# An antibody Fv against a muconolactone Delta-isomerase family protein

This site mixes acidic side chains with hydrophobic ones and spreads them across helices, strands and a loop. A binder must cover that surface without stranding polar groups away from both water and a partner. The target is a muconolactone Delta-isomerase family protein from Flammeovirgaceae, possibly a single domain of it.

Target sequence: MNYYMVDINLHREQSQNFKELIPKQKSFFHRLMHEGKILDYALSLDKSKIWISFSARSEKEVSDIISKFPLIDFFEVDVHPLAFQNRMNVLIPKVSLN

Starting Fv: VH: QVQLQESGPGLVAPSQSLSITCTVSGFTHLIPNVNWVRQPPGKGLEWLGMIRISGRTNYNSALKSRLSISKDNSKSQVFLKMNSLHTDDTARYYCARNRLGSMAYWGQGTTLTVSS VL: DIVLTQSPASLSASVGETVTITCRASGNIDVNVAWYQQKQGKSPQLLVYSNSNLADGVPSRFSGSGSGTQYSLKINSLQPEDFGSYYCQHISTSPRTFGGGTKLEIK

Co-folded model of the target and the binder:
């Protein structure tokens, strides 16, 4: 498995289709998170940028997934292969109780 | 580094068809939004059309019946085809990639001359 | 289709002067305007996107402004490298038409 950072610039066209697709896009992200394809994503405060952390077998797999995004035509996408990705871990002490 | 480079036939007779290729470097699997723009000698810029990431296209209304834009992601190429050429189609043809909704990166252009 | 009427069609000015180029749209384009510079024999270059944002590397003497159907590009303190042609473009709807251009020449 490889890791990728996907950098999205969101440019707005005045379109009713954009608003109608937002719920579908959110559902698509959450499904991919459930499948382990997306590790996390974040939206900038001004809503112009999205950063997505992917786990995939190849950059082609990432691109194939991205090409199916409901909002793909509103996104400017850059895909960056990562050497590694560190995430904060929560350590839960192992406690023996009888 | 994003770079675009157009290549085309240079000289074509009237009534024939044009095919111009735009090679987009810096992308491996998914070509971003790309526009085609032309400029006749001594005149202004004319937007011809665009192809989006999805492959969906939009065309200049006056030229729509003669234009076709397509792409091949595996080759990093975008294609402009135009049928039924007239001498008025003589121009420098550019491909340009969108950034933040505007054409931030332009190729050098390729000149098409339509002459008998 | 939205038509952009750009004025003036040509303009002569001296180095150090301030010039303004206007772009009028036939319908509301809601600040979806870009401005391009084209030096003779070169490809166009993006100057301004979304009405008032300077593209990377563009000097601060350039500024875009406007709203609704009326927009302008202002160039303060003209420099020798500013001579050439300027185009506005709307990106509000399709087709994404250009204005007719303004040729800026040295006086």
């Amino acid at each position: 498995m490889n890791y990728y950072m996907v950098d999205i610039n969101l440019h707005r066209e005045q379109s009713q289709n954009f608003k109608e697709l937002i719920p579908k896009q959110k559902s698509f992200f959450h499904r991919l998170m459930h499948e382990g394809k997306i590790l996390d994503y974040a939206l900038s405060l001004d809503k112009s940028k999205i950063w997505i952390s992917f786990s995939a077998r190849s950059e082609k797999e990432v691109s194939d997934i991205i090409s199916k995004f409901p909002l793909i035509d509103f996104f400017e996408v850059d895909v960056h292969p990562l050497a590694f990705q560190n995430r904060m871990n929560v350590l839960i002490p192992k406690v023996s109780l009888n | 580094q994003v770079q675009l480079q157009e290549s085309g036939p240079g000289l074509v007779a009237p009534s024939q068809s044009l095919s111009i290729t735009c090679t987009v470097s810096g992308f491996t699997h998914l070509i971003p939004n790309v526009n085609w723009v032309r400029q006749p000698p001594g005149k202004g810029l004319e937007w011809l059309g665009m192809i989006r990431i999805s492959g969906r296209t939009n065309y200049n209304s006056a030229l729509k019946s003669r234009l076709s834009i397509s792409k091949d992601n595996s080759k990093s190429q975008v294609f402009l085809k135009m049928n039924s050429l007239h001498t008025d189609d003589t121009a420098r043809y550019y491909c340009a990639r969108n950034r933040l909704g505007s054409m931030a990166y332009w190729g050098q252009g390729t000149t098409l001359t339509v002459s008998s | 289709d939205i038509v952009l009427t750009q004025s003036p069609a040509s303009l002569s000015a001296s180095v150090g002067e301030t010039v303004t180029i206007t772009c009028r749209a036939s319908g509301n384009i809601d600040v979806n305007v870009a401005w391009y510079q084209q030096k003779q024999g070169k490809s166009p270059q993006l100057l301004v996107y979304s009405n008032s944002n300077l593209a990377d590397g563009v000097p601060s003497r350039f500024s875009g402004s406007g709203s609704g159907t009326q927009y302008s590009l202002k160039i303060n303190s003209l420099q020798p490298e500013d001579f050439g042609s300027y185009y506005c473009q709307h990106i509000s709807t399709s087709p994404r038409t250009f204005g007719g251009g303004t040729k800026l020449e040295i006086k």

All structures, and all verdicts on whether binding rises, falls or holds, come from computation rather than measurement. Numbering is sequential along each chain, and residues not assigned to an antibody chain are the target's. Each step is compared with the baseline, the best design so far.

## The heavy chain along the acidic patch

Step 1 makes heavy-chain R99K, where the CDR-H3 arginine only grazes Asn9, Glu76 and Asp78. The mutation is predicted to be harmless, and the baseline stays. Lysine keeps the charge and brushes Glu76, so probably little is at stake.

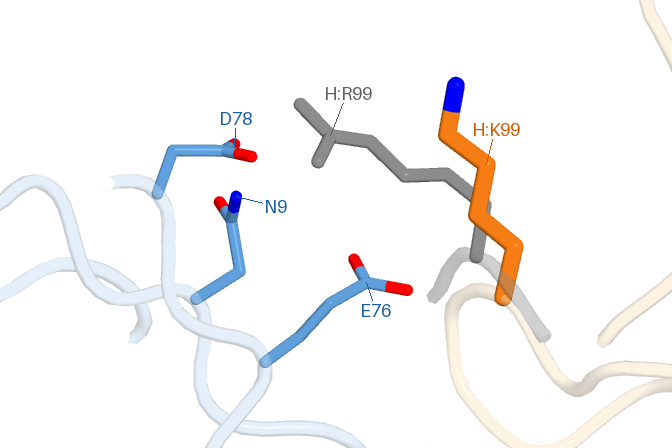
Heavy-chain R99K by target Asn9, Glu76 and Asp78, with the old side chain gray, the new one orange and the target blue. Throughout, dashed lines are the polar contacts of just the one model drawn; some don't hold up in repeat predictions, and the text doesn't count them.

Step 2 pairs heavy-chain N33T and S54E. The asparagine lies lightly against Asp73, while the serine hydrogen-bonds to it through backbone and side chain. The pair scores below the baseline and is dropped. No reliable pose emerges. Glutamate beside an aspartate suggests repulsion, though neither mutation is tested alone.

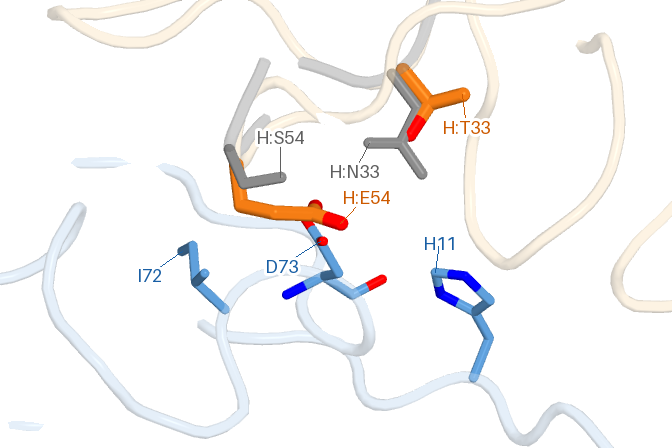
Heavy-chain S54E and N33T, overlaid on the earlier pose, near target His11, Ile72 and Asp73.

Step 3 combines heavy-chain F27A, R56K, R99G and L100I. In that order, the old residues graze Val77, form a salt bridge with Asp73, skim Glu76 and its neighbors, and rest on Asn9 with a backbone hydrogen bond to Glu76. The set scores level and is not kept. Lysine preserves the bridge and isoleucine the packing. The pose shifts, and new bonds from heavy-chain Asn33 to Phe75 and Glu76 may offset those lost elsewhere.

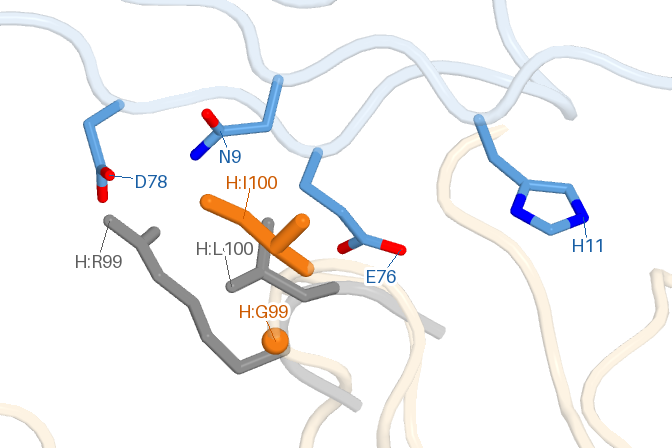
Heavy-chain L100I and R99G with target Asn9, His11, Glu76 and Asp78.

Step 4 tries heavy-chain N98D, at a residue just reaching Glu76. It is predicted to be neutral, leaving the baseline unchanged. Aspartate stays equally marginal, and a lost salt bridge between light-chain Arg96 and Glu13 has no evident cost.

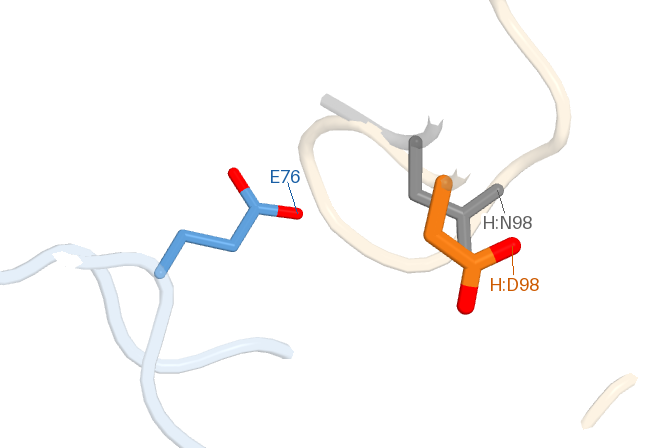
Heavy-chain N98D beside target Glu76.

In step 5, heavy-chain R56N replaces the arginine that bridges to Asp73. This too scores level and is set aside. Asparagine hydrogen-bonds to Asp73, while heavy-chain Arg97 gains a salt bridge with Asp78. A neutral donor apparently suffices here.

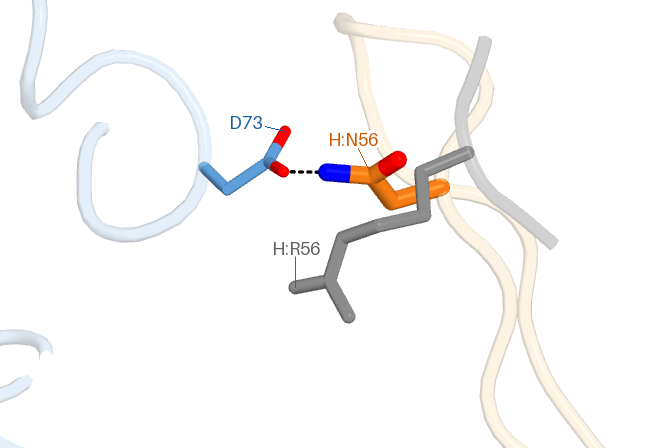
Heavy-chain R56N facing target Asp73.

Step 6 introduces heavy-chain H29K, I53F, S54K and G101Y. The histidine lies on Glu59, Lys60 and Ser63, the isoleucine covers Ile72, the serine bonds to Asp73, and the glycine backbone bonds to Glu76. The combination is predicted to destabilize the complex severely and is discarded. It cannot be placed with confidence. Crowding is plausible, but no single mutation can be blamed.

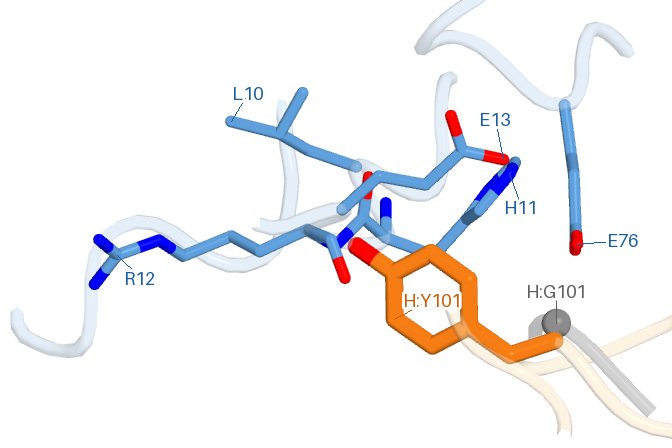
Heavy-chain G101Y, overlaid on the earlier pose, with target Leu10, His11, Arg12, Glu13 and Glu76.

Step 7 joins heavy-chain R52F, whose arginine packs against Asp73, with N98D at the fringe of Glu76. The pair is predicted to stabilize the complex and becomes the baseline. Phenylalanine also lies against Asp73. The pose moves, giving up backbone bonds to Asp73 and Glu76 while heavy-chain Arg97 and Arg99 gain salt bridges to Glu76. Since N98D alone is neutral, the ring is the likelier cause, perhaps as a more rigid packing surface.

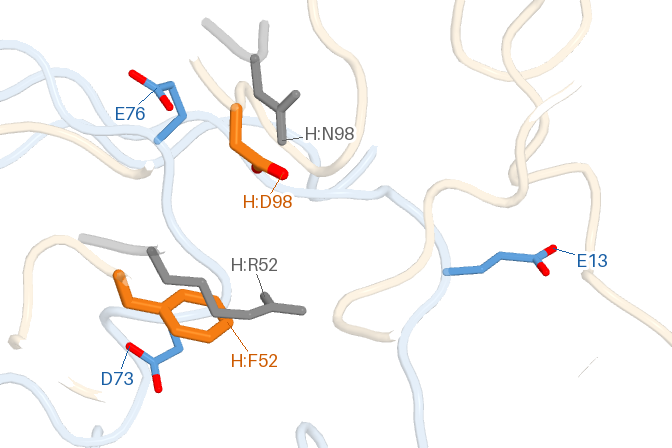
Heavy-chain R52F and N98D with target Glu13, Asp73 and Glu76.

## CDR-H1 and the packing around it

Step 8, heavy-chain T28A, removes a hydroxyl that bonds to Glu59. The mutation is predicted to be harmless but is not adopted. Alanine hardly reaches Glu59, suggesting that water readily replaces this bond.

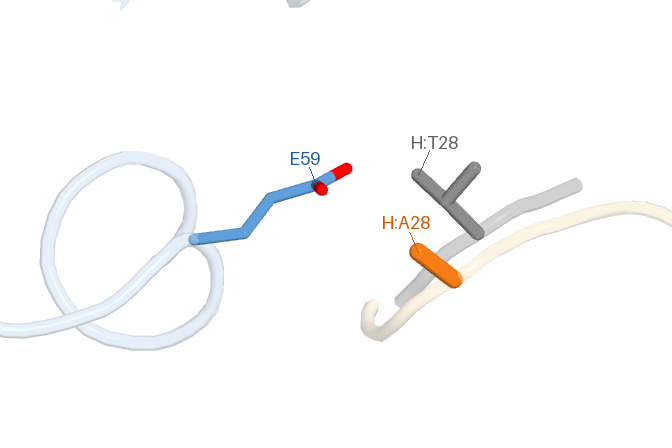
Heavy-chain T28A next to target Glu59.

Step 9 makes heavy-chain L30T and L100G. The first leucine sits on Ser63. The second covers Asn9, Leu10, His11 and Glu76, with a backbone bond to His11. The variant scores about even, and the baseline holds. Both positions lose their packing, but the shifted pose adds hydrogen bonds to Asp73 and Gln14, which may compensate.

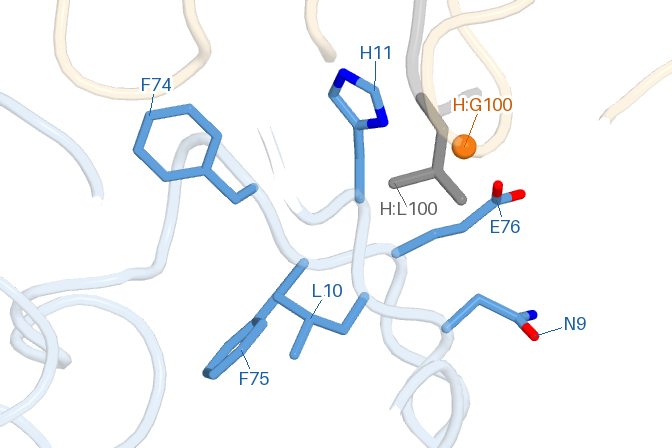
Heavy-chain L100G with target Asn9, Leu10, His11, Phe74, Phe75 and Glu76.

## CDR-H2 over Asp73

Step 10 is heavy-chain F52V, replacing the ring that rests on Asp73. It scores far below the baseline and is rejected. No dependable pose is found. Short, branched valine probably cannot span the distance that arginine and phenylalanine both cover.

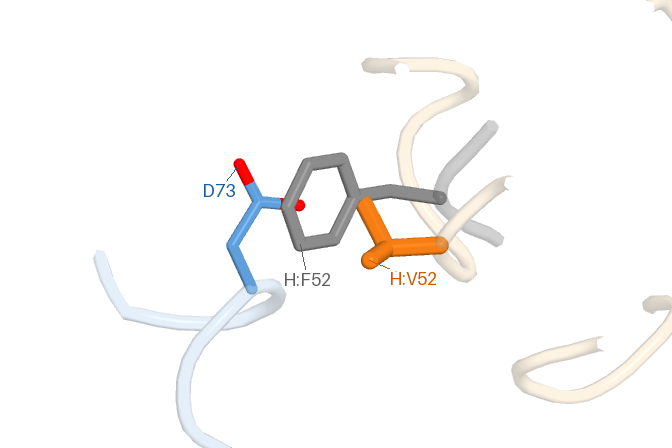
Heavy-chain F52V near target Asp73.

Step 11 changes the same Asp73-facing ring with heavy-chain F52Y. The predicted effect is neutral, so phenylalanine stays. Tyrosine keeps the packing, while heavy-chain Asn33 and Ser54 gain bonds to Asp73 and heavy-chain Thr28 loses its bond to Glu59. The ring seems to matter more than the hydroxyl.

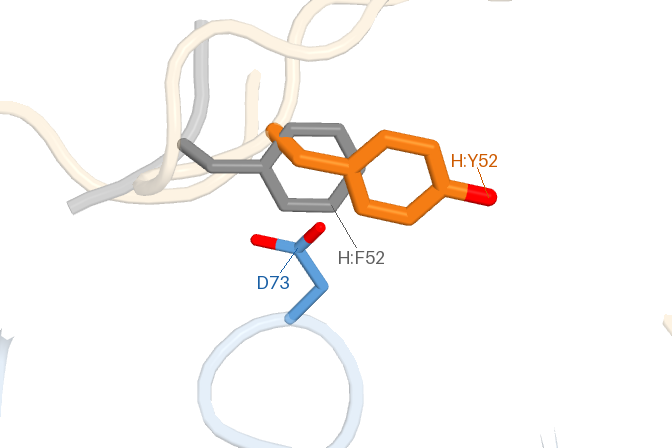
Heavy-chain F52Y against target Asp73.

## CDR-H3 and the light chain around His11

Step 12 makes heavy-chain G101F, at a glycine with no lasting target contact in this baseline. It is predicted to be helpful and is carried forward. The ring packs against Asn9, Leu10, His11, Phe74, Phe75 and Glu76, while light-chain Asp30 and Val31 engage Arg12. Filling vacant space between the strands and loop likely outweighs the contacts that heavy-chain Arg97 and Leu100 surrender.

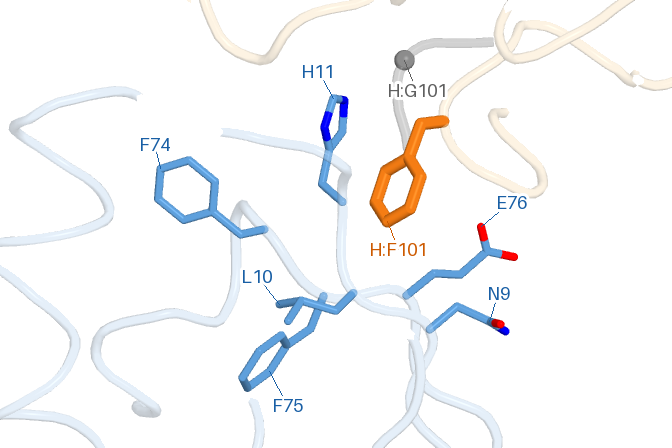
Heavy-chain G101F among target Asn9, Leu10, His11, Phe74, Phe75 and Glu76.

Step 13 combines heavy-chain L100V and F101I with light-chain I91L and T93V. The heavy-chain leucine touches Asn9 and Glu76, and the phenylalanine fills the space just described. The light-chain isoleucine bonds through its backbone to His11, and the threonine lies on His11 and Phe74. The set is predicted to be very harmful and is dropped. In a shifted pose, heavy-chain Ile101 reaches only His11, both light-chain positions disengage, and the hold on Arg12 goes. Losing the ring probably contributes, though it is not isolated.

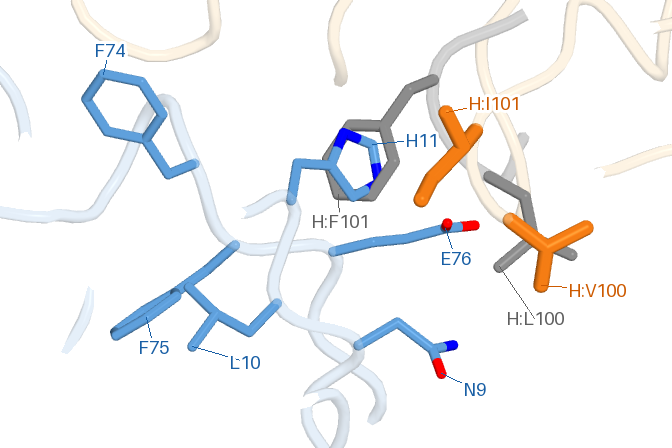
Heavy-chain F101I and L100V with target Asn9, Leu10, His11, Phe74, Phe75 and Glu76.

Step 14 brings heavy-chain P32H, F52Y and L100H together with light-chain N32E. The proline has no steady contact, the phenylalanine covers Asp73, the leucine meets Asn9 and Glu76, and the asparagine bonds to the Arg12 backbone. The variant scores far below the baseline, which stands. Light-chain Glu32 bonds to His11 instead, and the light chain's Arg12 contacts vanish. Glutamate cannot donate the amide's hydrogen bond, a possible cause, although replacing proline could also disturb CDR-H1.

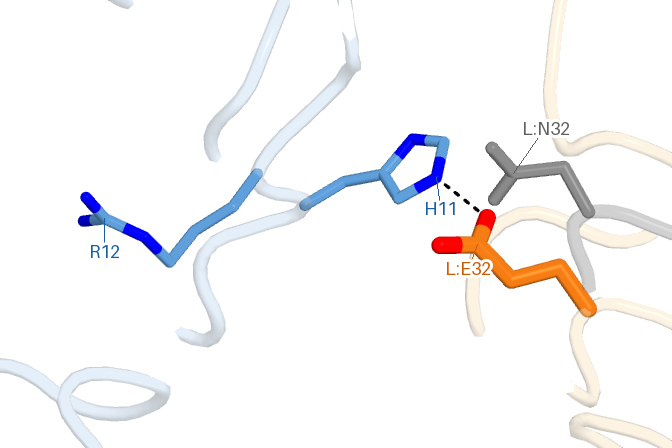
Light-chain N32E near target His11 and Arg12.

Step 15 pairs heavy-chain N58Y, at a position without steady contact, with light-chain N32R, again at the partner of the Arg12 backbone. The pair is predicted to destabilize the complex and is not retained. Tyrosine finds no partner. Arginine keeps the backbone bond and adds contacts with His11 and Glu13, but light-chain Asp30, Val31 and Ile91 lose theirs. Its bulk may displace these neighbors.

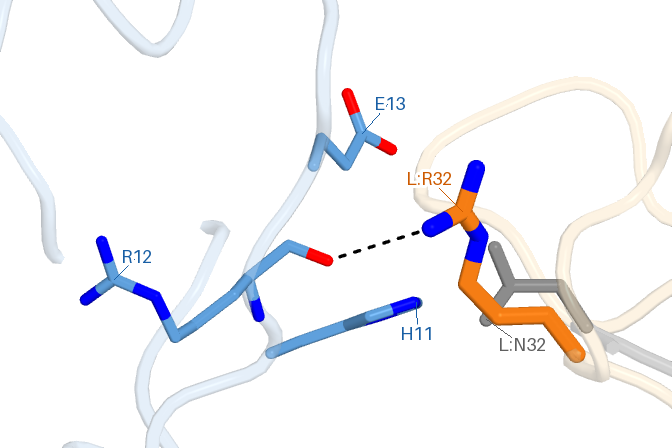
Light-chain N32R with target His11, Arg12 and Glu13.

Step 16 makes heavy-chain I31L, I53V and L100H with light-chain T93Y. In order, the old residues make no steady contact, cover Ile72, meet Asn9 and Glu76, and rest on His11 and Phe74. The set scores above the baseline and replaces it. Leucine remains uninvolved, valine still covers Ile72, and histidine keeps the backbone bond to Glu76. Heavy-chain Ser54 regains its backbone bond to Asp73, while heavy-chain Arg99 leaves Glu76. Tyrosine may cover His11 and Phe74 more broadly, but the contacts do not single out a cause.

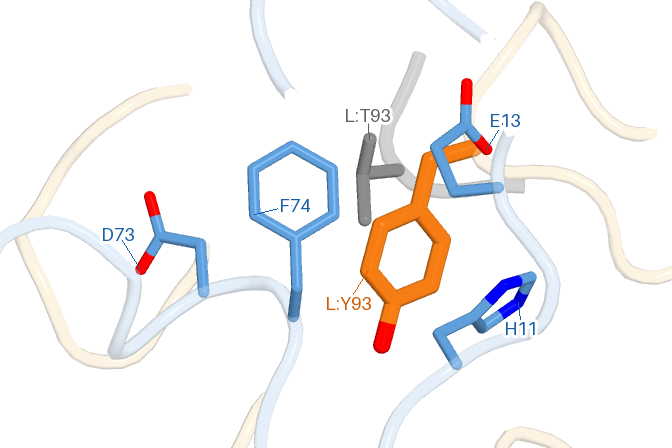
Light-chain T93Y with target His11, Glu13, Asp73 and Phe74.

## The interface as a whole

The best design carries heavy-chain I31L, R52F, I53V, N98D, L100H and G101F, plus light-chain T93Y. It scores far above the starting Fv, with a confidently predicted interface.

Final Fv: VH: QVQLQESGPGLVAPSQSLSITCTVSGFTHLLPNVNWVRQPPGKGLEWLGMIFVSGRTNYNSALKSRLSISKDNSKSQVFLKMNSLHTDDTARYYCARDRHFSMAYWGQGTTLTVSS VL: DIVLTQSPASLSASVGETVTITCRASGNIDVNVAWYQQKQGKSPQLLVYSNSNLADGVPSRFSGSGSGTQYSLKINSLQPEDFGSYYCQHISYSPRTFGGGTKLEIK

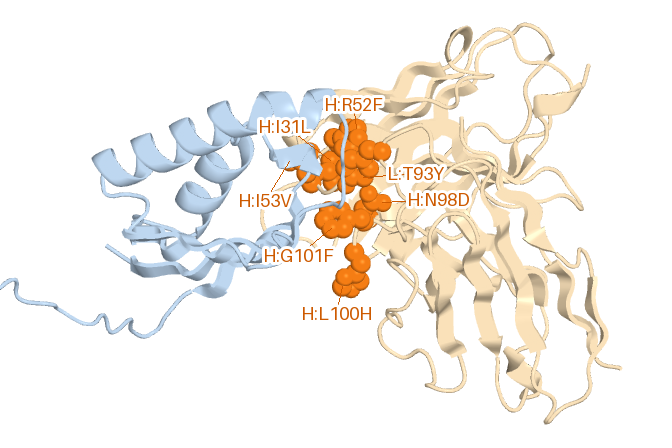
The final complex, with the target pale blue, the binder pale orange and changed side chains as orange spheres.

The predictions favor aromatic rings at two heavy-chain positions: phenylalanine at 101, between the strands and His11, and phenylalanine or tyrosine at 52, over Asp73. Around them, the best design uses a small aliphatic residue at heavy-chain 53 on Ile72, serine at 54 and a hydrogen-bond donor at 56 for Asp73, and histidine at 29 against the helix. The light chain holds the Arg12 loop through Asp30, Val31, Asn32 and Ile91, with Tyr93 over His11 and Phe74. Heavy-chain 28, 99 and 100 appear tolerant.

The clearest thing to avoid is valine at heavy-chain 52. Long charged residues at heavy-chain 54 or light-chain 32, and isoleucine at heavy-chain 101, also look unfavorable, though each appears only alongside other mutations.